# Swapping residues in a nanobody against a bacterial acyl CoA binding protein

The target, a bacterial acyl CoA binding protein or one domain of it: MSDSIENNQMELGQIQQDFEQACAKARQLPDVDPSDLLDLYALYKQAVVGDASGPRPGILDLRKQAKFDAWAAIKGMPVTEAMQSYTRRINELIEELYE

The starting nanobody: QVQLQESGGGLVQAGGSLRLSCAASGNISEDYAMGWYRQAPGKERELVASINAGGGASYADSVKGRFTISRDNAKNTVYLQMNSLKPEDTAVYYCAAHDFGFDYFDLLSRKPYTYWGQGTQVTVSS

A model of the two together, with the target as the first chain:
């Protein structure tokens, strides 16, 4: 019985538990594409910290600029949406490894 | 590294209010999402409210509109304001600090870990 039609109303506890498990799985992914890493970073920061704030990093550190810009681009995203999007992306990346 | 101590539990009549506090040893202001969980007799522990480091809060459907989670980073303390209490809210309430550990891009990724308080009893009489 694989009728895992996800009901649209996941409870908070399940969302956060899935996010925690996704964070643990992320540590085991090899060589993730840099654009995926930026997306995951932004979603993680939105979930755990909230909206991006403070000064944009200067051009002397383009890596920090890219991270900040990715995070700032999703300002306003609700915490549970950020957690779910992060989890979904990690699971997709894991599935791609086994195809 | 993080020790959590809950207080503010007790006996209250239905319709009443309580405010729980969770004092943390160690700085919870930067990378911890804080949560309040509860466990009623014979039931599994459930997350009722969560708040991220920047103050974004989320709630279980069963407590929306009645409970408010907040944090005071200067006091290193998390609160749960519980209003319109019902007998079904009777449980041991636990504070938790979640270190989700991820920063894969910077190689500072840590193993996810959760610190738990000892719990405080809330009893709502009808």
């Amino acid at each position: 019985m694989s009728d895992s039609i996800e009901n649209n109303q996941m409870e908070l506890g399940q969302i956060q538990q899935d996010f925690e498990q996704a964070c643990a799985k992320a540590r085991q992914l090899p060589d993730v594409d840099p654009s995926d890493l930026l997306d995951l970073y932004a979603l993680y920061k939105q979930a755990v910290v909230g909206d991006a704030s403070g000064p944009r990093p200067g051009i002397l550190d383009l890596r920090k600029q890219a991270k900040f810009d990715a995070w700032a681009a999703i300002k306003g995203m609700p915490v549970t949406e950020a957690m779910q999007s992060y989890t979904r992306r990690i699971n997709e990346l894991i599935e791609e490894l086994y195809e | 590294q993080v020790q959590l101590q809950e207080s503010g539990g007790g006996l209250v009549q239905a319709g009443g209010s309580l405010r729980l506090s969770c004092a943390a040893s160690g700085n919870i202001s930067e990378d911890y999402a804080m949560g309040w969980y509860r466990q009623a007799p014979g039931k599994e522990r459930e997350l009722v409210a969560s708040i991220n480091a920047g103050g974004g809060a989320s709630y279980a459907d069963s407590v929306k509109g009645r409970f408010t989670i907040s944090r005071d980073n200067a006091k290193n303390t998390v609160y749960l304001q519980m209003n319109s209490l019902k007998p079904e809210d009777t449980a041991v309430y636990y504070c938790a600090a979640h270190d989700f550990g991820f920063d894969y891009f910077d190689l500072l990724s840590r193993k996810p870990y959760t610190y738990w308080g000892q719990g405080t009893q809330v009893t709502v009489s009808s």

The site is mostly helical. The binder's CDR2 loop lies along target Ala47 to Val49, while CDR3 covers the surface around target Phe19, Cys23 and Tyr44 and reaches Leu37, Arg63 and Lys67. Both chains are numbered sequentially, without an antibody scheme.

Every structure and binding outcome here comes from computation, not experiment. Each variant is made from, and compared with, the best design so far.

## D106N

Problem: Binder Asp106 forms salt bridges with target Arg63 and Lys67. What happens when it becomes neutral asparagine?

Solution: Predicted binding is essentially unchanged, and the swap is dropped. Asn106 makes no lasting contact, suggesting that the salt bridges contribute little.

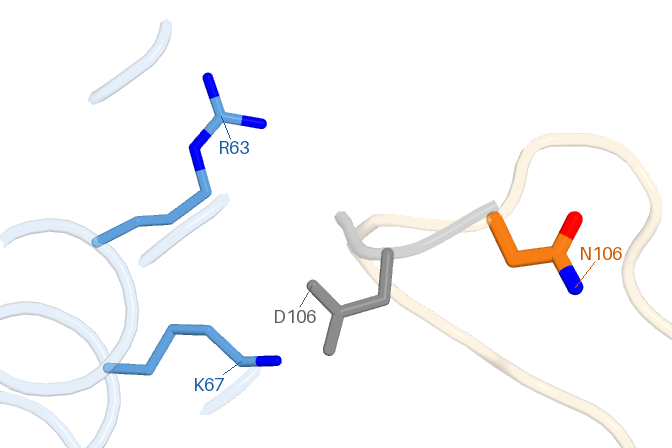
D106N, with the old side chain gray, the new one orange, and target Arg63 and Lys67 blue. Dashes in these pictures mark polar contacts in a single prediction; the text goes by what most predictions agree on, which may be fewer bonds.

## N52M and Y59H

Problem: Binder Asn52 hydrogen-bonds to the backbone of target Ala47 and touches Val48 and Val49, while binder Tyr59 grazes target Leu12. How do methionine and histidine fare?

Solution: The variant underperforms in silico. Met52 reaches target Val79 and Met83 but loses the hydrogen bond, and His59 stays peripheral. That lost bond may matter, though neither swap is tested alone.

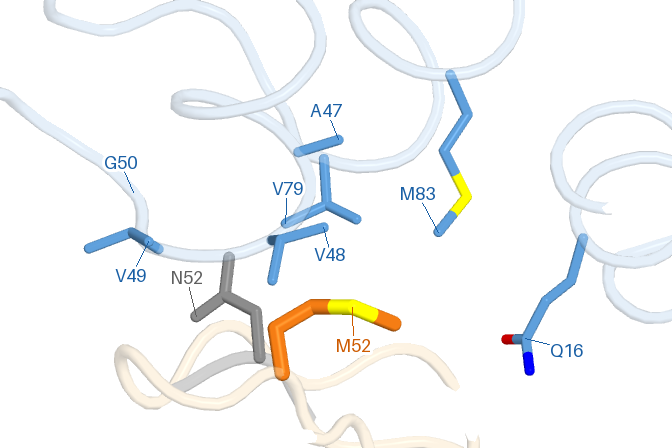
N52M beside target Ala47, Val48, Val79 and Met83.

## A53S and P112E

Problem: Binder Ala53 shares a backbone hydrogen bond with target Val48, and binder Pro112 rests against target Glu20, Cys23 and Ala24. What follows from making both polar?

Solution: Predicted binding is sharply reduced, and the complex cannot be modelled reliably. Glu112 might repel target Glu20, but either swap could be responsible.

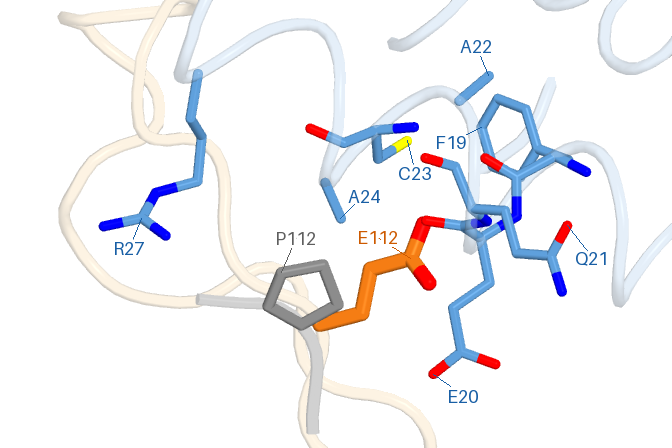
P112E overlaid on the earlier complex, near target Glu20, Cys23 and Ala24.

## R110Y

Problem: Binder Arg110 only brushes target Arg27. What does tyrosine do here?

Solution: It underperforms by a wide margin in silico, leaving the binder's placement uncertain. The faint original contact does not explain this.

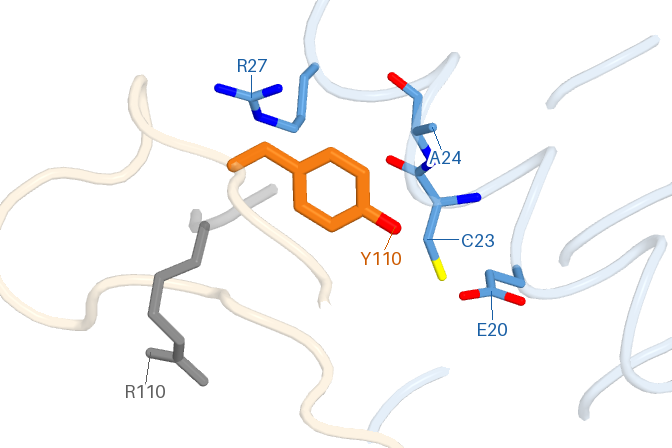
R110Y overlaid on the earlier complex, near target Glu20 and Arg27.

## F102L

Problem: Binder Phe102 sits among target Cys23, Ala26, Leu40, Tyr44 and Tyr86. How does leucine compare?

Solution: Predicted binding is reduced, despite a new salt bridge from binder Asp103 to target Lys67. Leu102 merely grazes target Tyr44, probably because it is too short for this hollow.

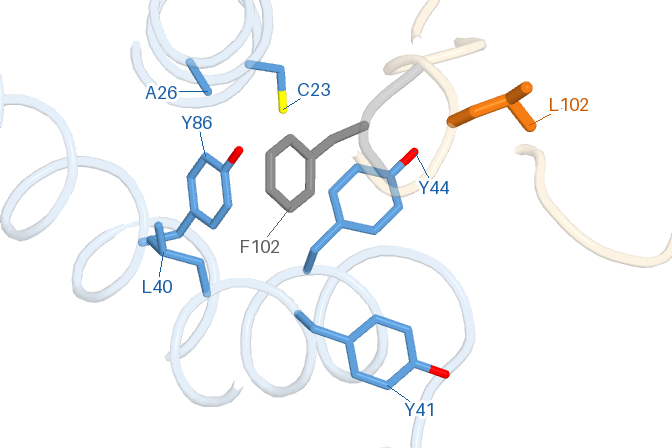
F102L among target Cys23, Ala26, Tyr44 and Tyr86.

## S58A and Y113K

Problem: Binder Ser58 lies against target Leu12, and binder Tyr113 skims target Glu20. What do alanine and lysine change?

Solution: Predicted binding is improved, and both swaps carry forward. Their contacts stay the same, so the cause is unclear. Alanine may suit nonpolar Leu12, or lysine may complement acidic Glu20.

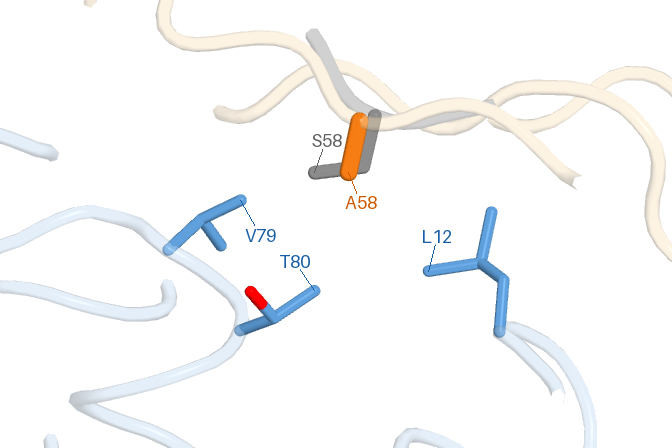
S58A near target Leu12, Val79 and Thr80.

## Y59V and F100E

Problem: Binder Tyr59 grazes target Leu12, while binder Phe100 nestles among target Gln16, Phe19, Glu20, Tyr44, Val48 and Met83. What comes of valine and glutamate?

Solution: Predicted binding is greatly reduced, and no dependable arrangement emerges. Burying a negative charge in a largely nonpolar pocket beside Glu20 is plausibly costly, although Y59V may contribute.

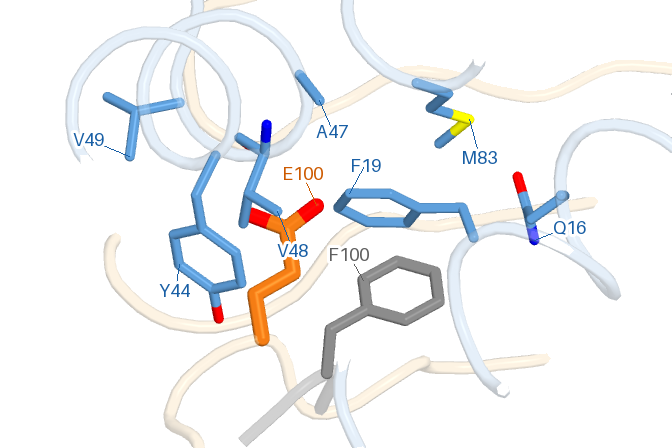
F100E overlaid on the earlier complex, among target Phe19, Tyr44 and Val48.

## F102M and F105S

Problem: In the current model, binder Phe102 only skims target Tyr44. Binder Phe105 touches target Leu37, Leu38, Tyr41, Arg63 and Lys67, its backbone hydrogen-bonding to Arg63. How do methionine and serine compare?

Solution: Predicted binding holds level, and neither swap is kept. Met102 meets target Cys23, Ala26 and Tyr44, with a backbone hydrogen bond to Tyr44, while Ser105 retains only slight contact with target Lys67. Gains and losses may cancel, or both may be small.

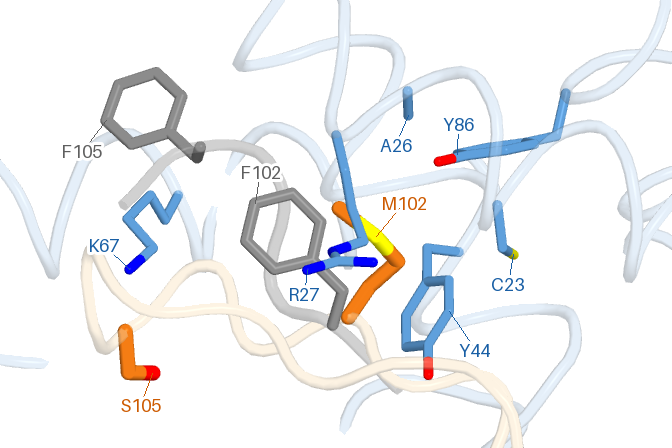
F102M and F105S near target Cys23, Tyr44 and Lys67, with the old binder overlaid on the new complex.

## F105W

Problem: Binder Phe105 spans the target patch from Leu37 and Leu38 to Arg63 and Lys67. What does a larger ring do?

Solution: Predicted binding is about the same, so phenylalanine stays. Trp105 touches target Leu37 and Lys67, and its extra bulk seems to add nothing.

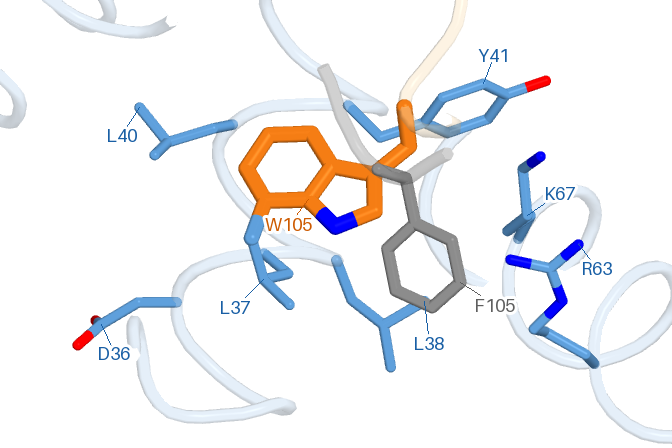
F105W near target Leu37, Leu38, Arg63 and Lys67.

## N52S

Problem: Binder Asn52 now hydrogen-bonds to the backbone of target Gln46 and Ala47, and touches Val48 and Val49. How does serine perform?

Solution: It underperforms severely in silico. Ser52 still touches both valines but bonds to the backbone of target Val49 instead. Asparagine's amide probably supplies a geometry that neither serine nor methionine reproduces.

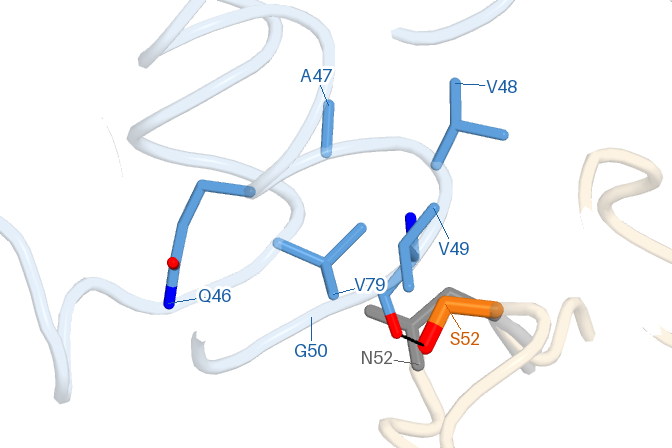
N52S beside target Gln46, Ala47, Val48 and Val49.

## L108R and K111S

Problem: Neither Leu108 nor Lys111 of the binder consistently touches the target. What happens with arginine and serine?

Solution: The variant outperforms in silico and becomes the best design so far. Arg108 lies against target Arg27, and Ser111 hydrogen-bonds to it. Engaging Arg27 likely helps, though the swaps' contributions cannot be separated and other CDR3 contacts also shift.

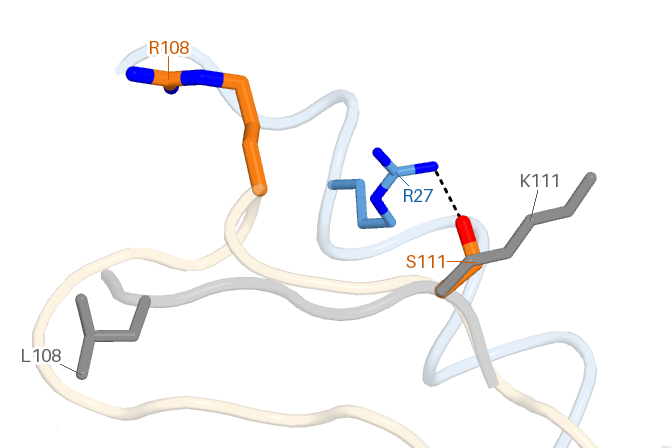
L108R and K111S around target Arg27, with the old binder overlaid on the new complex.

## A33M

Problem: Binder Ala33, in CDR1, scarcely reaches target Val48. What does a longer side chain do?

Solution: Predicted binding is improved, and the swap is kept. Met33 reaches target Met83, which binder Phe100 stops touching. The flexible, nonpolar chain probably fills space that alanine leaves empty.

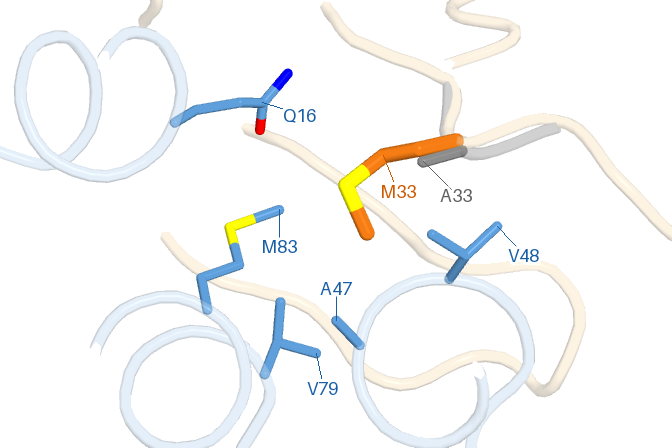
A33M near target Val48, Val79 and Met83.

## F105V

Problem: Binder Phe105 now contacts target Leu37, Leu38 and Lys67. How does the smaller valine fare?

Solution: Predicted binding is effectively unchanged, and the swap is set aside. Val105 just brushes target Arg63, suggesting that the ring's contacts are dispensable.

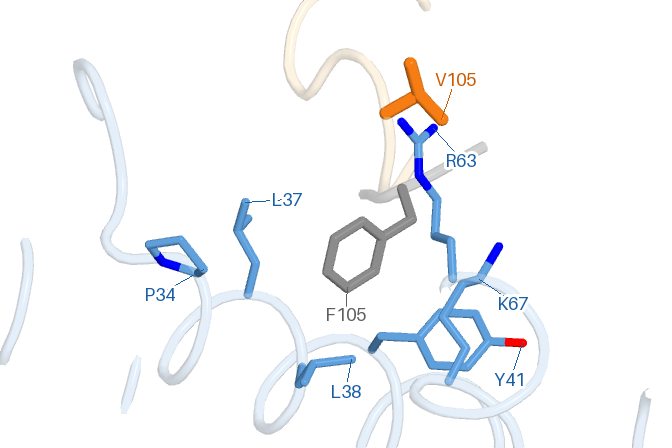
F105V near target Leu37, Leu38, Arg63 and Lys67.

## S50D and F105W

Problem: Binder Ser50 hydrogen-bonds to target Gln16, and binder Phe105 touches target Leu37, Leu38 and Lys67. What do aspartate and tryptophan do together?

Solution: The pair underperforms in silico. Asp50 trades the hydrogen bond for contact with target Leu12, while Trp105 adds target Pro34 and Arg63. Since F105W alone is neutral in an earlier design, placing aspartate against leucine is the likelier cause.

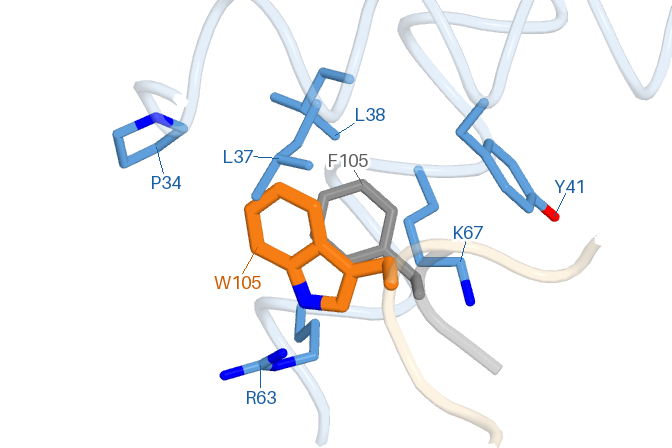
F105W near target Pro34, Leu37, Arg63 and Lys67.

## Y32V and F105V

Problem: Binder Tyr32, in CDR1, grazes target Val48, while binder Phe105 meets target Leu37, Leu38 and Lys67. What if both become valine?

Solution: Predicted binding stays level, and neither swap is retained. Val32 skims target Val48 and Val105 skims target Arg63, so neither ring appears essential.

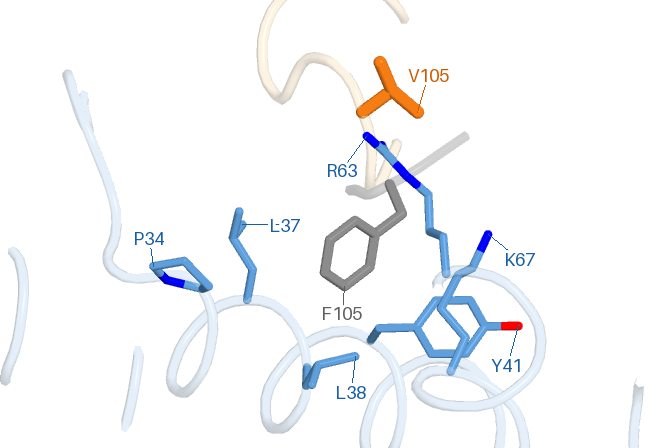
F105V beside target Leu37, Arg63 and Lys67.

## F100L and Y104H

Problem: Binder Phe100 contacts target Gln16, Phe19, Glu20, Cys23, Tyr44 and Val48, and binder Tyr104 touches target Leu37. How do leucine and histidine compare?

Solution: Predicted binding is reduced. Leu100 keeps target Phe19, Tyr44 and Val48, while His104 moves to target Leu40, Tyr44 and Tyr86, hydrogen-bonding to the last. Poorer filling at position 100 may outweigh the new bonds, but the swaps are not separated.

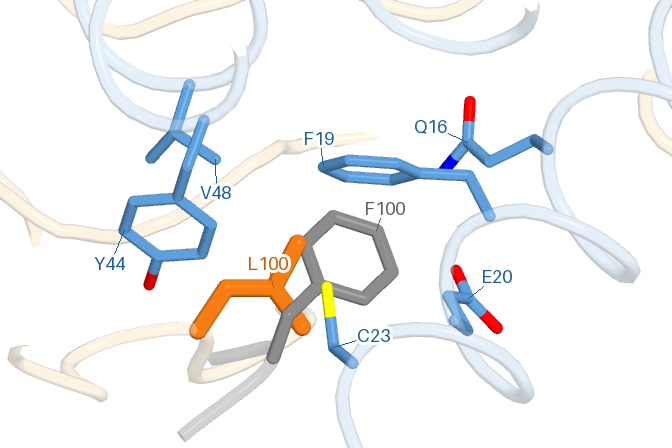
F100L among target Phe19, Tyr44 and Val48.

## G56V and Y104F

Problem: Binder Gly56 lies at the edge of target Val79, and binder Tyr104 leans on target Leu37. What follows with valine and phenylalanine?

Solution: The variant underperforms in silico. Val56 settles against Val79, and Phe104 adds target Leu38, Tyr41 and Lys67, so these contacts do not explain the result. Glycine's backbone freedom or tyrosine's hydroxyl may matter.

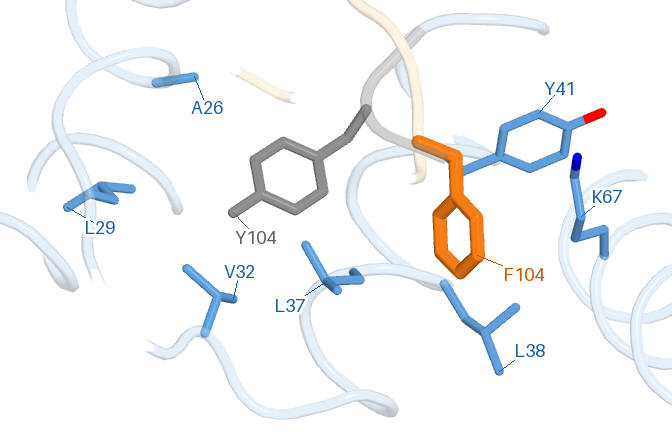
Y104F near target Leu37, Leu38, Tyr41 and Lys67.

## F100V

Problem: Binder Phe100 occupies the pocket lined by target Gln16, Phe19, Glu20, Cys23, Tyr44 and Val48. What does valine do there?

Solution: Predicted binding is reduced. Val100 retains only target Phe19, Glu20 and Tyr44, suggesting that the pocket needs a larger nonpolar side chain.

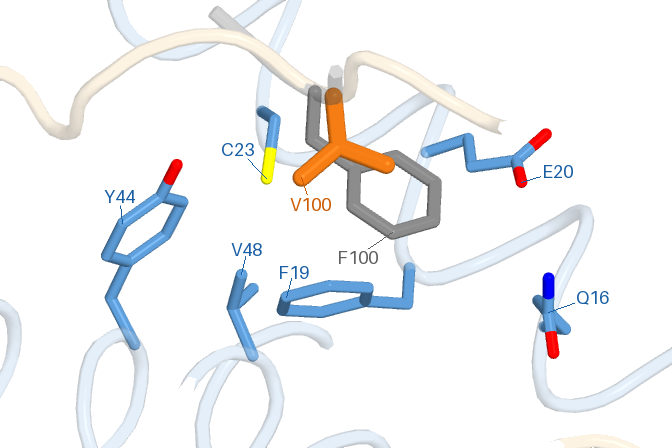
F100V among target Phe19, Glu20 and Tyr44.

## What this target wants from a binder

The best design overall carries A33M, S58A, L108R, K111S and Y113K. It far outperforms the start in silico, and its interface is predicted with confidence.

Its sequence: QVQLQESGGGLVQAGGSLRLSCAASGNISEDYMMGWYRQAPGKERELVASINAGGGAAYADSVKGRFTISRDNAKNTVYLQMNSLKPEDTAVYYCAAHDFGFDYFDLRSRSPKTYWGQGTQVTVSS

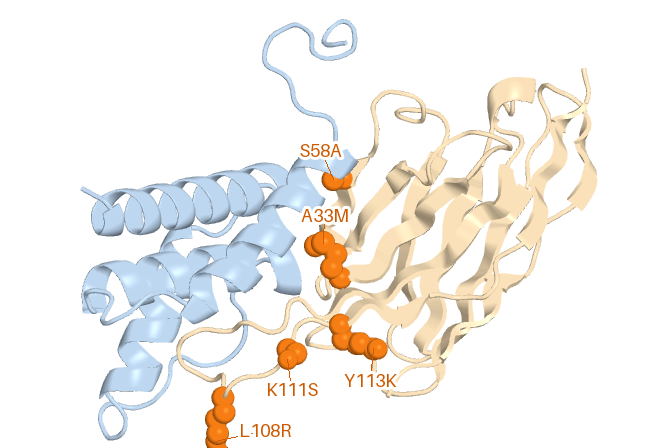
The final complex, with the target pale blue, the binder pale orange and the swapped side chains as orange spheres.

The predictions favor a nonpolar core on the binder: a large ring at 100 beside target Phe19 and Tyr44, a long hydrophobic side chain at 102, and methionine at 33 reaching target Met83. Around it, they favor precise hydrogen bonds, from binder Asn52 to the backbone of target Gln46 and Ala47, and probably from binder Ser50 to target Gln16.

Binder Arg108 with Ser111, near target Arg27, is favored as a pair, as is binder Ala58 with Lys113, though the Arg27 contacts are not prominent in the final model. Position 105 tolerates varied sizes, and 106 can lose its charge.

The models argue against replacing binder Asn52, shrinking Phe100, or placing leucine at 102 or tyrosine at 110. Acidic residues at 50, 100 and 112 also look unfavorable, although each appears only alongside another swap. Extra contacts alone do not ensure improved predicted binding.